Reading a nanobody interface on a Nitrospira protein

A tyrosine on a strand near the target's C-terminus stands out at this site, touched by both the CDR1 and CDR3 loops of the starting nanobody. The target is the Large polyvalent protein associated domain-containing protein from Nitrospira, possibly just one domain of it.

Target sequence: MTEQQVIKKNLAVIRAYLKSKFPGCVITEESHPSLYHTFTVRHEKLHKGYKLRVGWSRLTDRSHTQEETRAELGHVDVASRMMQAGDKWFYW

Starting nanobody: DVQLVESGGGLVQPGGSLRLSCAASGFTGSIQEQGWFRQAPGKEREFIGGIAVSSGRTYYAVSVKGRFTISRDNSKNTLYLQMNSLRPEDTAVYYCAAVVVDRGTYLNAEDYWGQGTLVTVSS

Backbone model:
Amino acid sequence: MTEQQVIKKNLAVIRAYLKSKFPGCVITEESHPSLYHTFTVRHEKLHKGYKLRVGWSRLTDRSHTQEETRAELGHVDVASRMMQAGDKWFYW
Amino acid sequence: DVQLVESGGGLVQPGGSLRLSCAASGFTGSIQEQGWFRQAPGKEREFIGGIAVSSGRTYYAVSVKGRFTISRDNSKNTLYLQMNSLRPEDTAVYYCAAVVVDRGTYLNAEDYWGQGTLVTVSS
Repeated sequence: MTEQQVIKKNLAVIRAYLKSKFPGCVITEESHPSLYHTFTVRHEKLHKGYKLRVGWSRLTDRSHTQEETRAELGHVDVASRMMQAGDKWFYW
Repeated sequence: DVQLVESGGGLVQPGGSLRLSCAASGFTGSIQEQGWFRQAPGKEREFIGGIAVSSGRTYYAVSVKGRFTISRDNSKNTLYLQMNSLRPEDTAVYYCAAVVVDRGTYLNAEDYWGQGTLVTVSS
């Protein structure tokens, strides 16, 4: 797989996780030249935003299946950590 | 104070090798990742490869995979880039970078950059 294909595969798992944890929220994202990716989850009624920065090791990970990555997201409870971080970026 | 200092750049002929070093000091947070970037004249900064500090797992851009190797010496707190089979298109300023977070929380990620070391590959 190319590097771009690996990154797309890993991001797709994270995106699906966030959609499942924040139903009804607006999710926006941005790829950055320094090889990281950001997700912002906005709850329109609460006027709150939750923020995730995904580092280059997660983006380029070739050693884990999508199922393993989804399991780790759940085990770490990334969604709860994002909510606990408030207006700060949680780094995963 | 936080410092990343690159060394080992220079002039080398095509097909040659160089080893770059990046000495890290002054960090009070937790280093999550370190990596190498390069910037050729008139071009944007390009990711070369990196290492996840806790696991030791390395990863590389396609343009350098198989020719460049990243390693870290934890006892010296130093990141290395071994560059083999160098080509004129590898000519660039090479930068070391680190991502540091607050200990225990993984919040407040900050990127730190070295000043760069010049590598010139020319006949």

That tyrosine is target Y91, with each chain numbered sequentially rather than by an antibody scheme. All structures and effects on binding here are computed judgments of a modelled interface, not measurements. Each trial alters the best design so far.

Problem 1. What do E33Y in the binder's CDR1 and A52V in its CDR2 do together?

Solution. Predicted affinity falls sharply. Binder E33 hydrogen bonds to target W56, S57 and Y91, while binder A52 only grazes S57. The variant cannot be placed reliably, but a bulky ring plausibly fails to reproduce the carboxylate's hydrogen bonds.

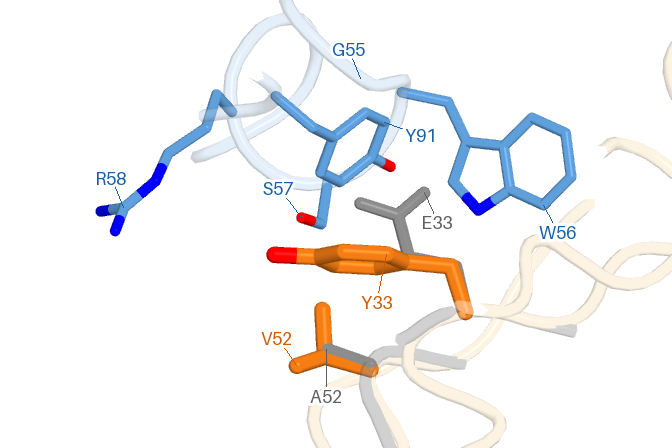
E33Y and A52V overlaid on the earlier pose near target W56, S57 and Y91, with old side chains gray, new ones orange and target residues blue. These views use one predicted model apiece and draw its polar contacts as dashes; some don't hold up in repeat predictions, and the text doesn't count them.

Problem 2. How does the binder fare with R57Q in CDR2 and L107V in CDR3?

Solution. It is expected to be a weaker binder. Binder R57 brushes target D61 and S63, whereas glutamine hydrogen bonds to S63. Valine keeps leucine's contacts with target A85 and F90 and adds K88 and W89. Elsewhere, binder E33 shifts its packing from target S57 to Y91, and binder F47 leaves target L35. Losing a positive charge near the target's acidic D61 may outweigh the gains.

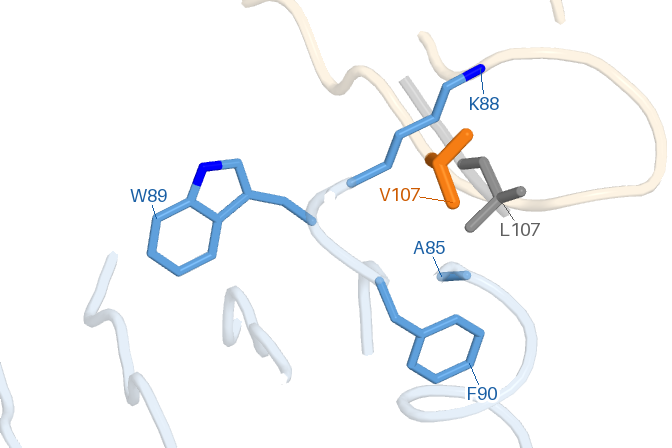
L107V beside target A85, K88, W89 and F90.

Problem 3. What follows from replacing two binder tyrosines, through Y59Q in CDR2 and Y106V in CDR3?

Solution. A much weaker binder is expected. Binder Y59 rests against target S57, and binder Y106 lies on target F90 while forming a backbone hydrogen bond with Y91. Smaller side chains probably cover these surfaces poorly, though there is no dependable model of the new complex.

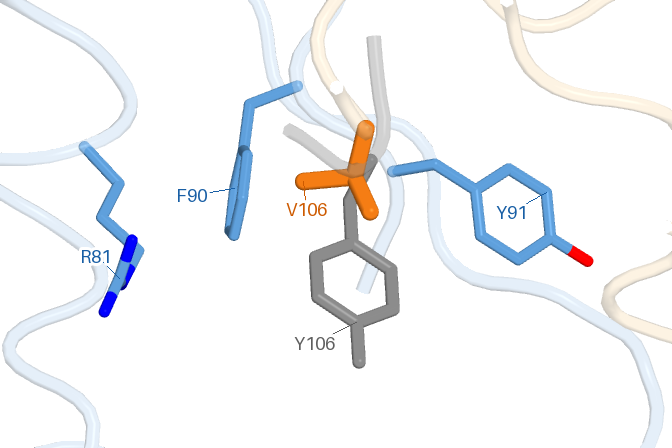
Y106V near target R81, F90 and Y91.

Problem 4. Suppose CDR2 takes both R57H and Y59E. Which way does predicted affinity move?

Solution. It falls steeply, and the variant's position on the target is uncertain. The changes remove the ring that meets target S57 and make the loop more negative, which may be unwelcome near target D61.

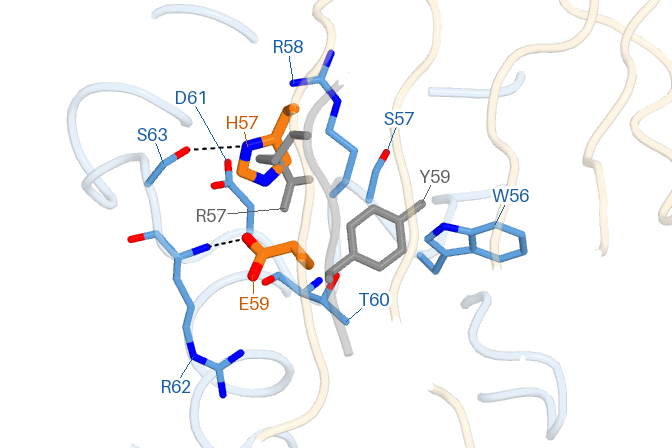
R57H and Y59E near target W56, S57, T60 and D61.

Problem 5. What happens when L107V is paired with Q34E in the binder's CDR1?

Solution. Predicted affinity rises, and both changes enter the best design so far. Valine again adds target K88 and W89 to the contacts with A85 and F90. Binder Q34 only skims target W56 and its replacement has no consistent partner, but neighbouring binder E33 now packs against target G55. Since L107V also appears in trial 2, its companion change seems to matter, although neither is tested alone.

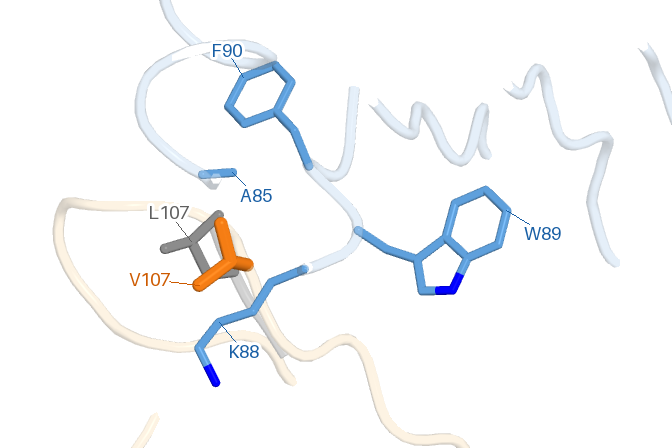
L107V with target A85, K88, W89 and F90.

Problem 6. CDR3 now receives N108D and E110Y. What is the effect?

Solution. The variant is expected to be a far weaker binder. Binder N108 pairs its backbone with that of target W89, and binder E110 has no lasting target contact. With no trustworthy placement for the variant, these contacts do not explain the loss.

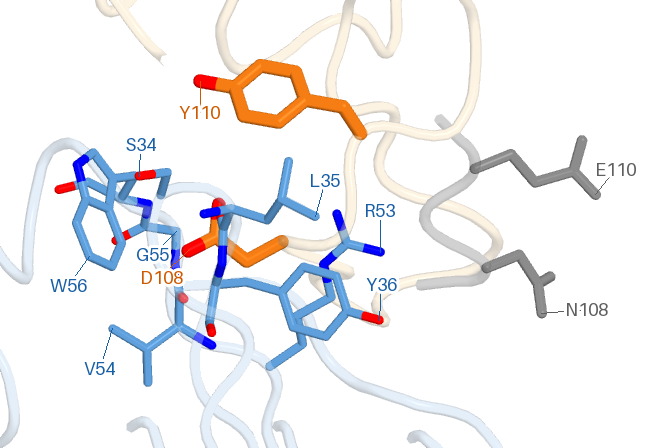
N108D and E110Y overlaid on the earlier pose, with target L35, Y36, R53 and W56.

Problem 7. How do R57G in CDR2 and D111S in CDR3 affect the binder?

Solution. Predicted affinity drops a long way. In the best design so far, binder R57 hydrogen bonds to the backbone of target S57, and glycine loses that hold. Binder D111 forms a salt bridge with target R53, which serine reduces to a hydrogen bond, and binder A109 stops packing against that arginine. Either lost charge could contribute.

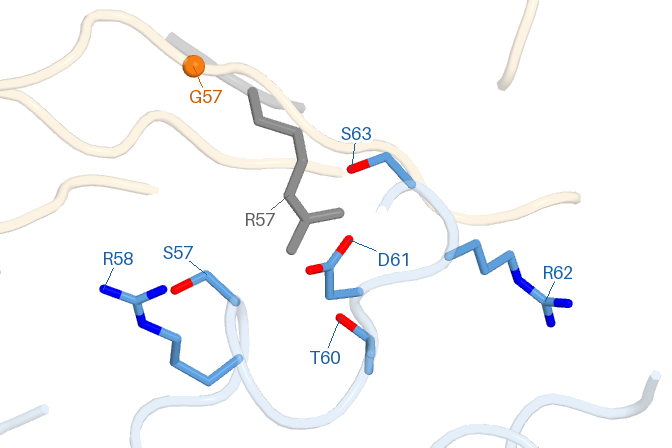
R57G near target S57, D61 and S63.

Problem 8. What about R57K in CDR2 together with N108D in CDR3?

Solution. This is expected to be a weaker binder. Lysine hydrogen bonds to target S63 instead of the target S57 backbone. Binder D108 keeps the backbone bond to target W89 and adds packing and a salt bridge with K88, while binder E33 loses contact with target G55. Arginine's branched tip may offer something that positive charge alone does not, or the aspartate may carry a hidden cost.

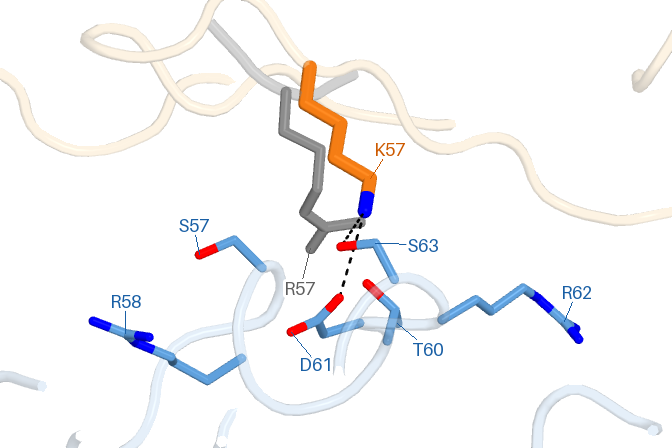
R57K near target S57, D61 and S63.

Problem 9. Where does predicted affinity go with Q32N in CDR1 and V99T in CDR3?

Solution. It falls markedly. Both binder positions still touch target Y91, and threonine adds a hydrogen bond to target R53. Binder F37 gains contact with target S34, while binder V107 loses target F90. The contacts hardly account for so large a fall, though burying a hydroxyl in place of a methyl group may be costly.

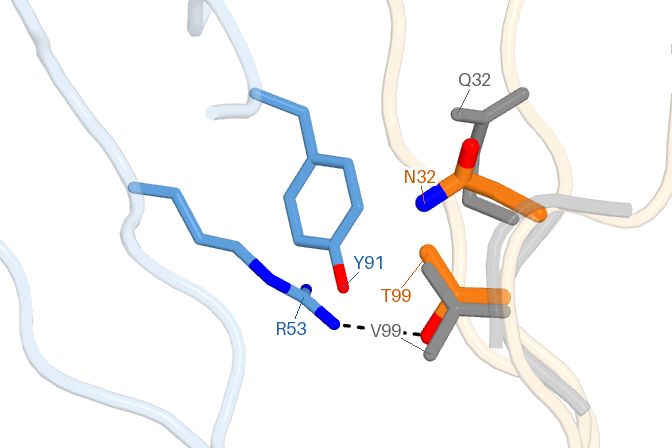
Q32N and V99T beside target R53 and Y91.

Problem 10. E33Q turns a CDR1 acid into an amide, and N108D does the reverse in CDR3. What results?

Solution. A much weaker binder is predicted. Binder E33 packs against target G55, S57 and Y91 and hydrogen bonds to the latter two, including the S57 backbone. Glutamine retains only the bond to Y91, perhaps because an amide cannot accept hydrogen bonds as a carboxylate does. Binder D108 again forms a salt bridge with target K88, without rescuing the pair.

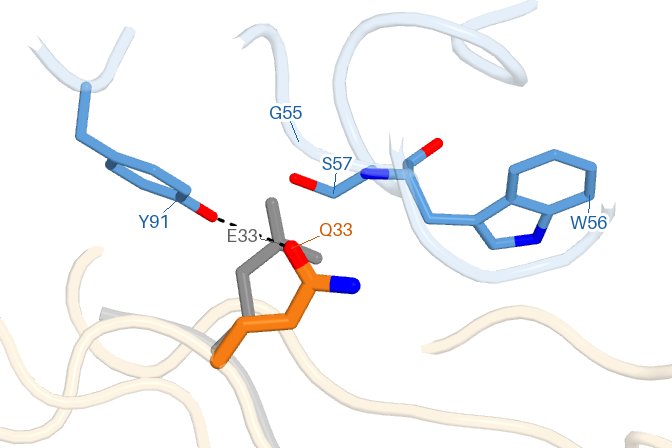
E33Q with target G55, W56, S57 and Y91.

Problem 11. How does the design respond to E33S in CDR1 and D111P in CDR3?

Solution. Predicted affinity plunges, and no reliable binding geometry emerges. Serine is probably too short to span target S57 and Y91 as glutamate does. Proline cannot keep the salt bridge to target R53 and may also distort the loop.

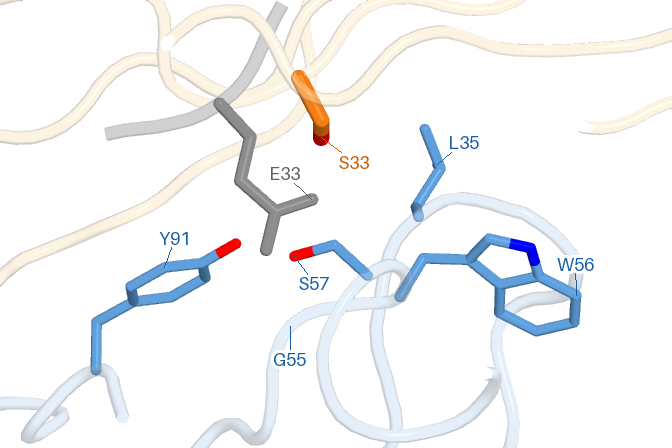
E33S near target L35, G55, S57 and Y91.

Problem 12. What do V107P and A109Q, both in CDR3, bring?

Solution. They are expected to give a far weaker binder. Binder V107 sits against target A85, K88, W89 and F90, and binder A109 against target R53 and Y91. The new contacts cannot be modelled with confidence, but proline may bend a stretch that pairs with the target backbone, and glutamine may not fit alanine's space.

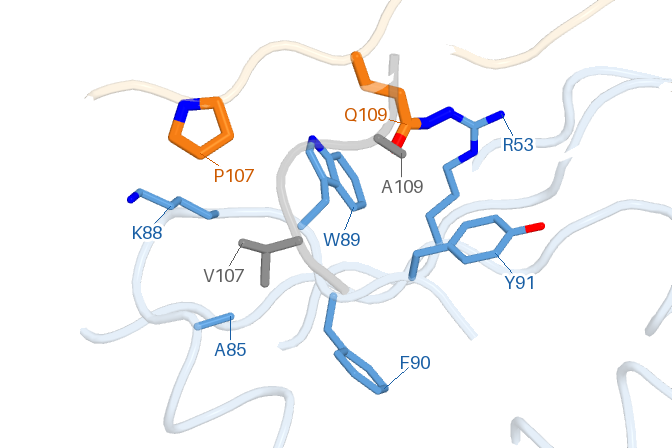
V107P and A109Q with target R53, A85, F90 and Y91.

Problem 13. Consider Q32R in CDR1 with V107Y in CDR3. Does predicted affinity rise or fall?

Solution. It falls. Binder R32 still meets target Y91 but brings a positive charge close to target R58. Tyrosine keeps valine's contacts with target A85, K88 and F90 and loses W89. Charge repulsion and a poorer fit are both plausible causes.

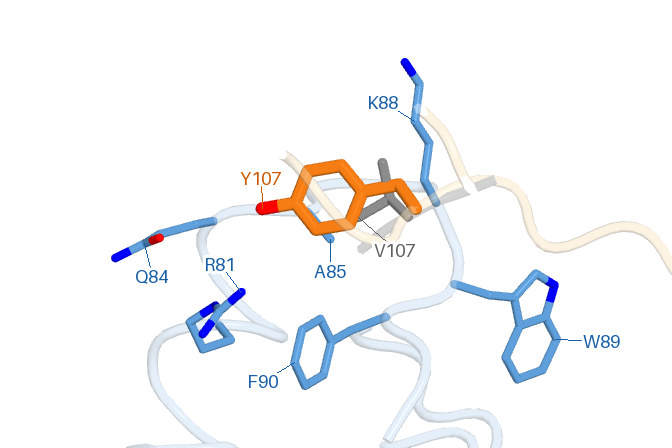
V107Y beside target A85, K88, W89 and F90.

Problem 14. What is the outcome of Q32E in CDR1 with A52G in CDR2?

Solution. The variant is expected to be a stronger binder and becomes the best design so far. Binder E32 stays against target Y91, and binder G52, like alanine, only grazes target S57. Packing shifts elsewhere: binder E33 trades target S57 for L35, binder V99 gains target L35 and Y36, and binder V107 gives up target K88 and F90. An acid may suit the surroundings of target R58, or glycine may let the binder settle differently, but the trial cannot separate the two.

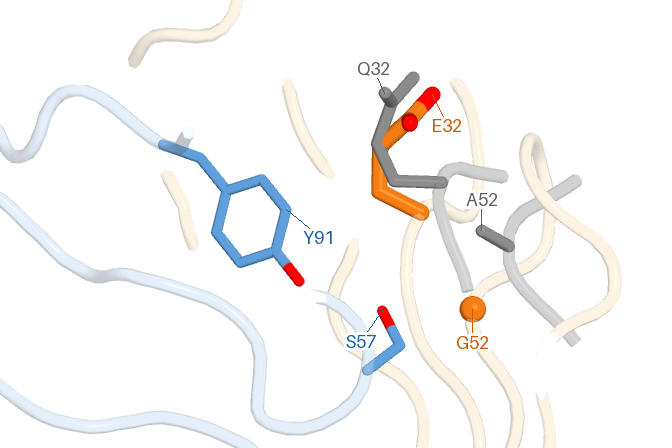
Q32E and A52G with target S57 and Y91.

Problem 15. How do V101F and A109V in CDR3 compare with that design?

Solution. Predicted affinity falls heavily. Binder V101 and A109 both touch target Y91, and the alanine also has a backbone hydrogen bond to target R53. The variant finds no convincing placement, possibly because larger side chains crowd the tyrosine.

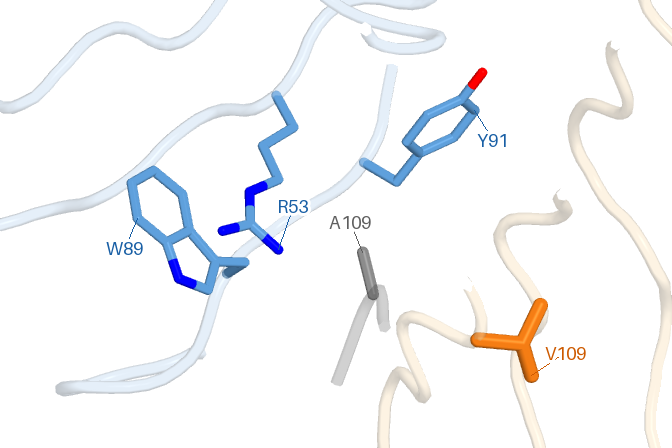
A109V overlaid on the earlier pose near target R53, W89 and Y91.

Problem 16. What comes of Y59A in CDR2 and A109L in CDR3?

Solution. A much weaker binder is expected, with its orientation unresolved. Binder Y59 by now covers target W56, S57 and T60, which alanine is unlikely to manage. Leucine adds bulk beside target Y91, so crowding would fit this and both earlier replacements of binder A109.

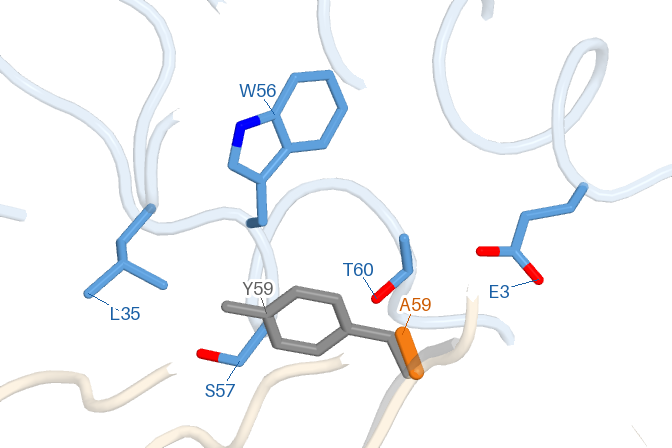
Y59A overlaid on the earlier pose near target W56, S57 and T60.

Problem 17. The binder takes G52N in CDR2 and T105L in CDR3. What happens?

Solution. Predicted affinity falls greatly. Asparagine, like glycine, only brushes target S57, and leucine keeps threonine's faint contact with target F90 but not R81. Binder E33 gains packing against target W56 and Y91, yet binder R57 loses its bond to the target S57 backbone and its packing against D61, and binder V99 leaves target L35. The harm may therefore be indirect.

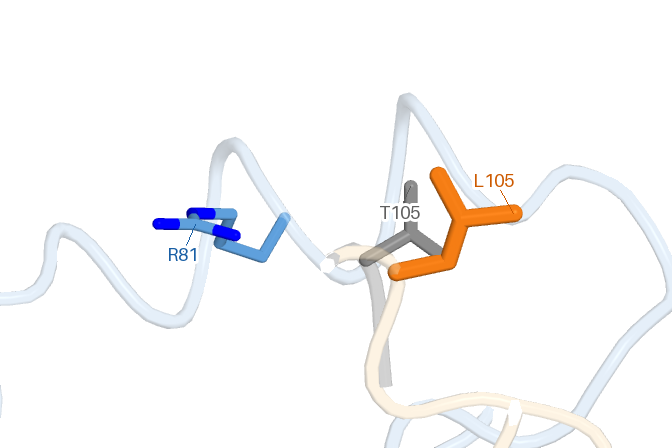
T105L near target R81.

The best design overall comes from trial 14. It carries Q32E, Q34E, A52G and L107V and is expected to be a much stronger binder than the starting nanobody.

Final sequence: DVQLVESGGGLVQPGGSLRLSCAASGFTGSIEEEGWFRQAPGKEREFIGGIGVSSGRTYYAVSVKGRFTISRDNSKNTLYLQMNSLRPEDTAVYYCAAVVVDRGTYVNAEDYWGQGTLVTVSS

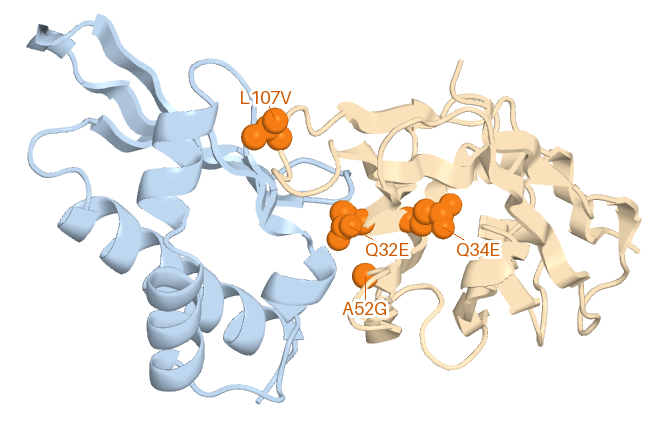
The final complex, with the target pale blue, the binder pale orange and side chains that differ from the start as orange spheres.

What does this target want from a binder? Because the changes come in pairs, preferences at single positions are inferences. The predictions favor surrounding target Y91 with compact nonpolar side chains at binder V99, V101 and A109, plus a glutamate at binder position 33 that hydrogen bonds to target S57 and Y91. They favor aromatic rings at binder Y59, over target W56, S57 and T60, and at binder Y106, against target F90. Backbone hydrogen bonds from binder Y106 and N108 hold CDR3 along target Y91 and W89.

Around this core, the predictions favor arginine at binder position 57, which ends in a salt bridge with target D61, and aspartate at binder position 111, which pairs with target R53 early on and hydrogen bonds to target Y36 in the final model. They also favor binder E32 together with G52, and E34 together with V107. They disfavor variants that enlarge binder positions 52 or 109, put proline in CDR3, bring positive charge near target R58, or replace binder E33, R57, Y59 or N108, even when a new hydrogen bond or salt bridge appears in exchange.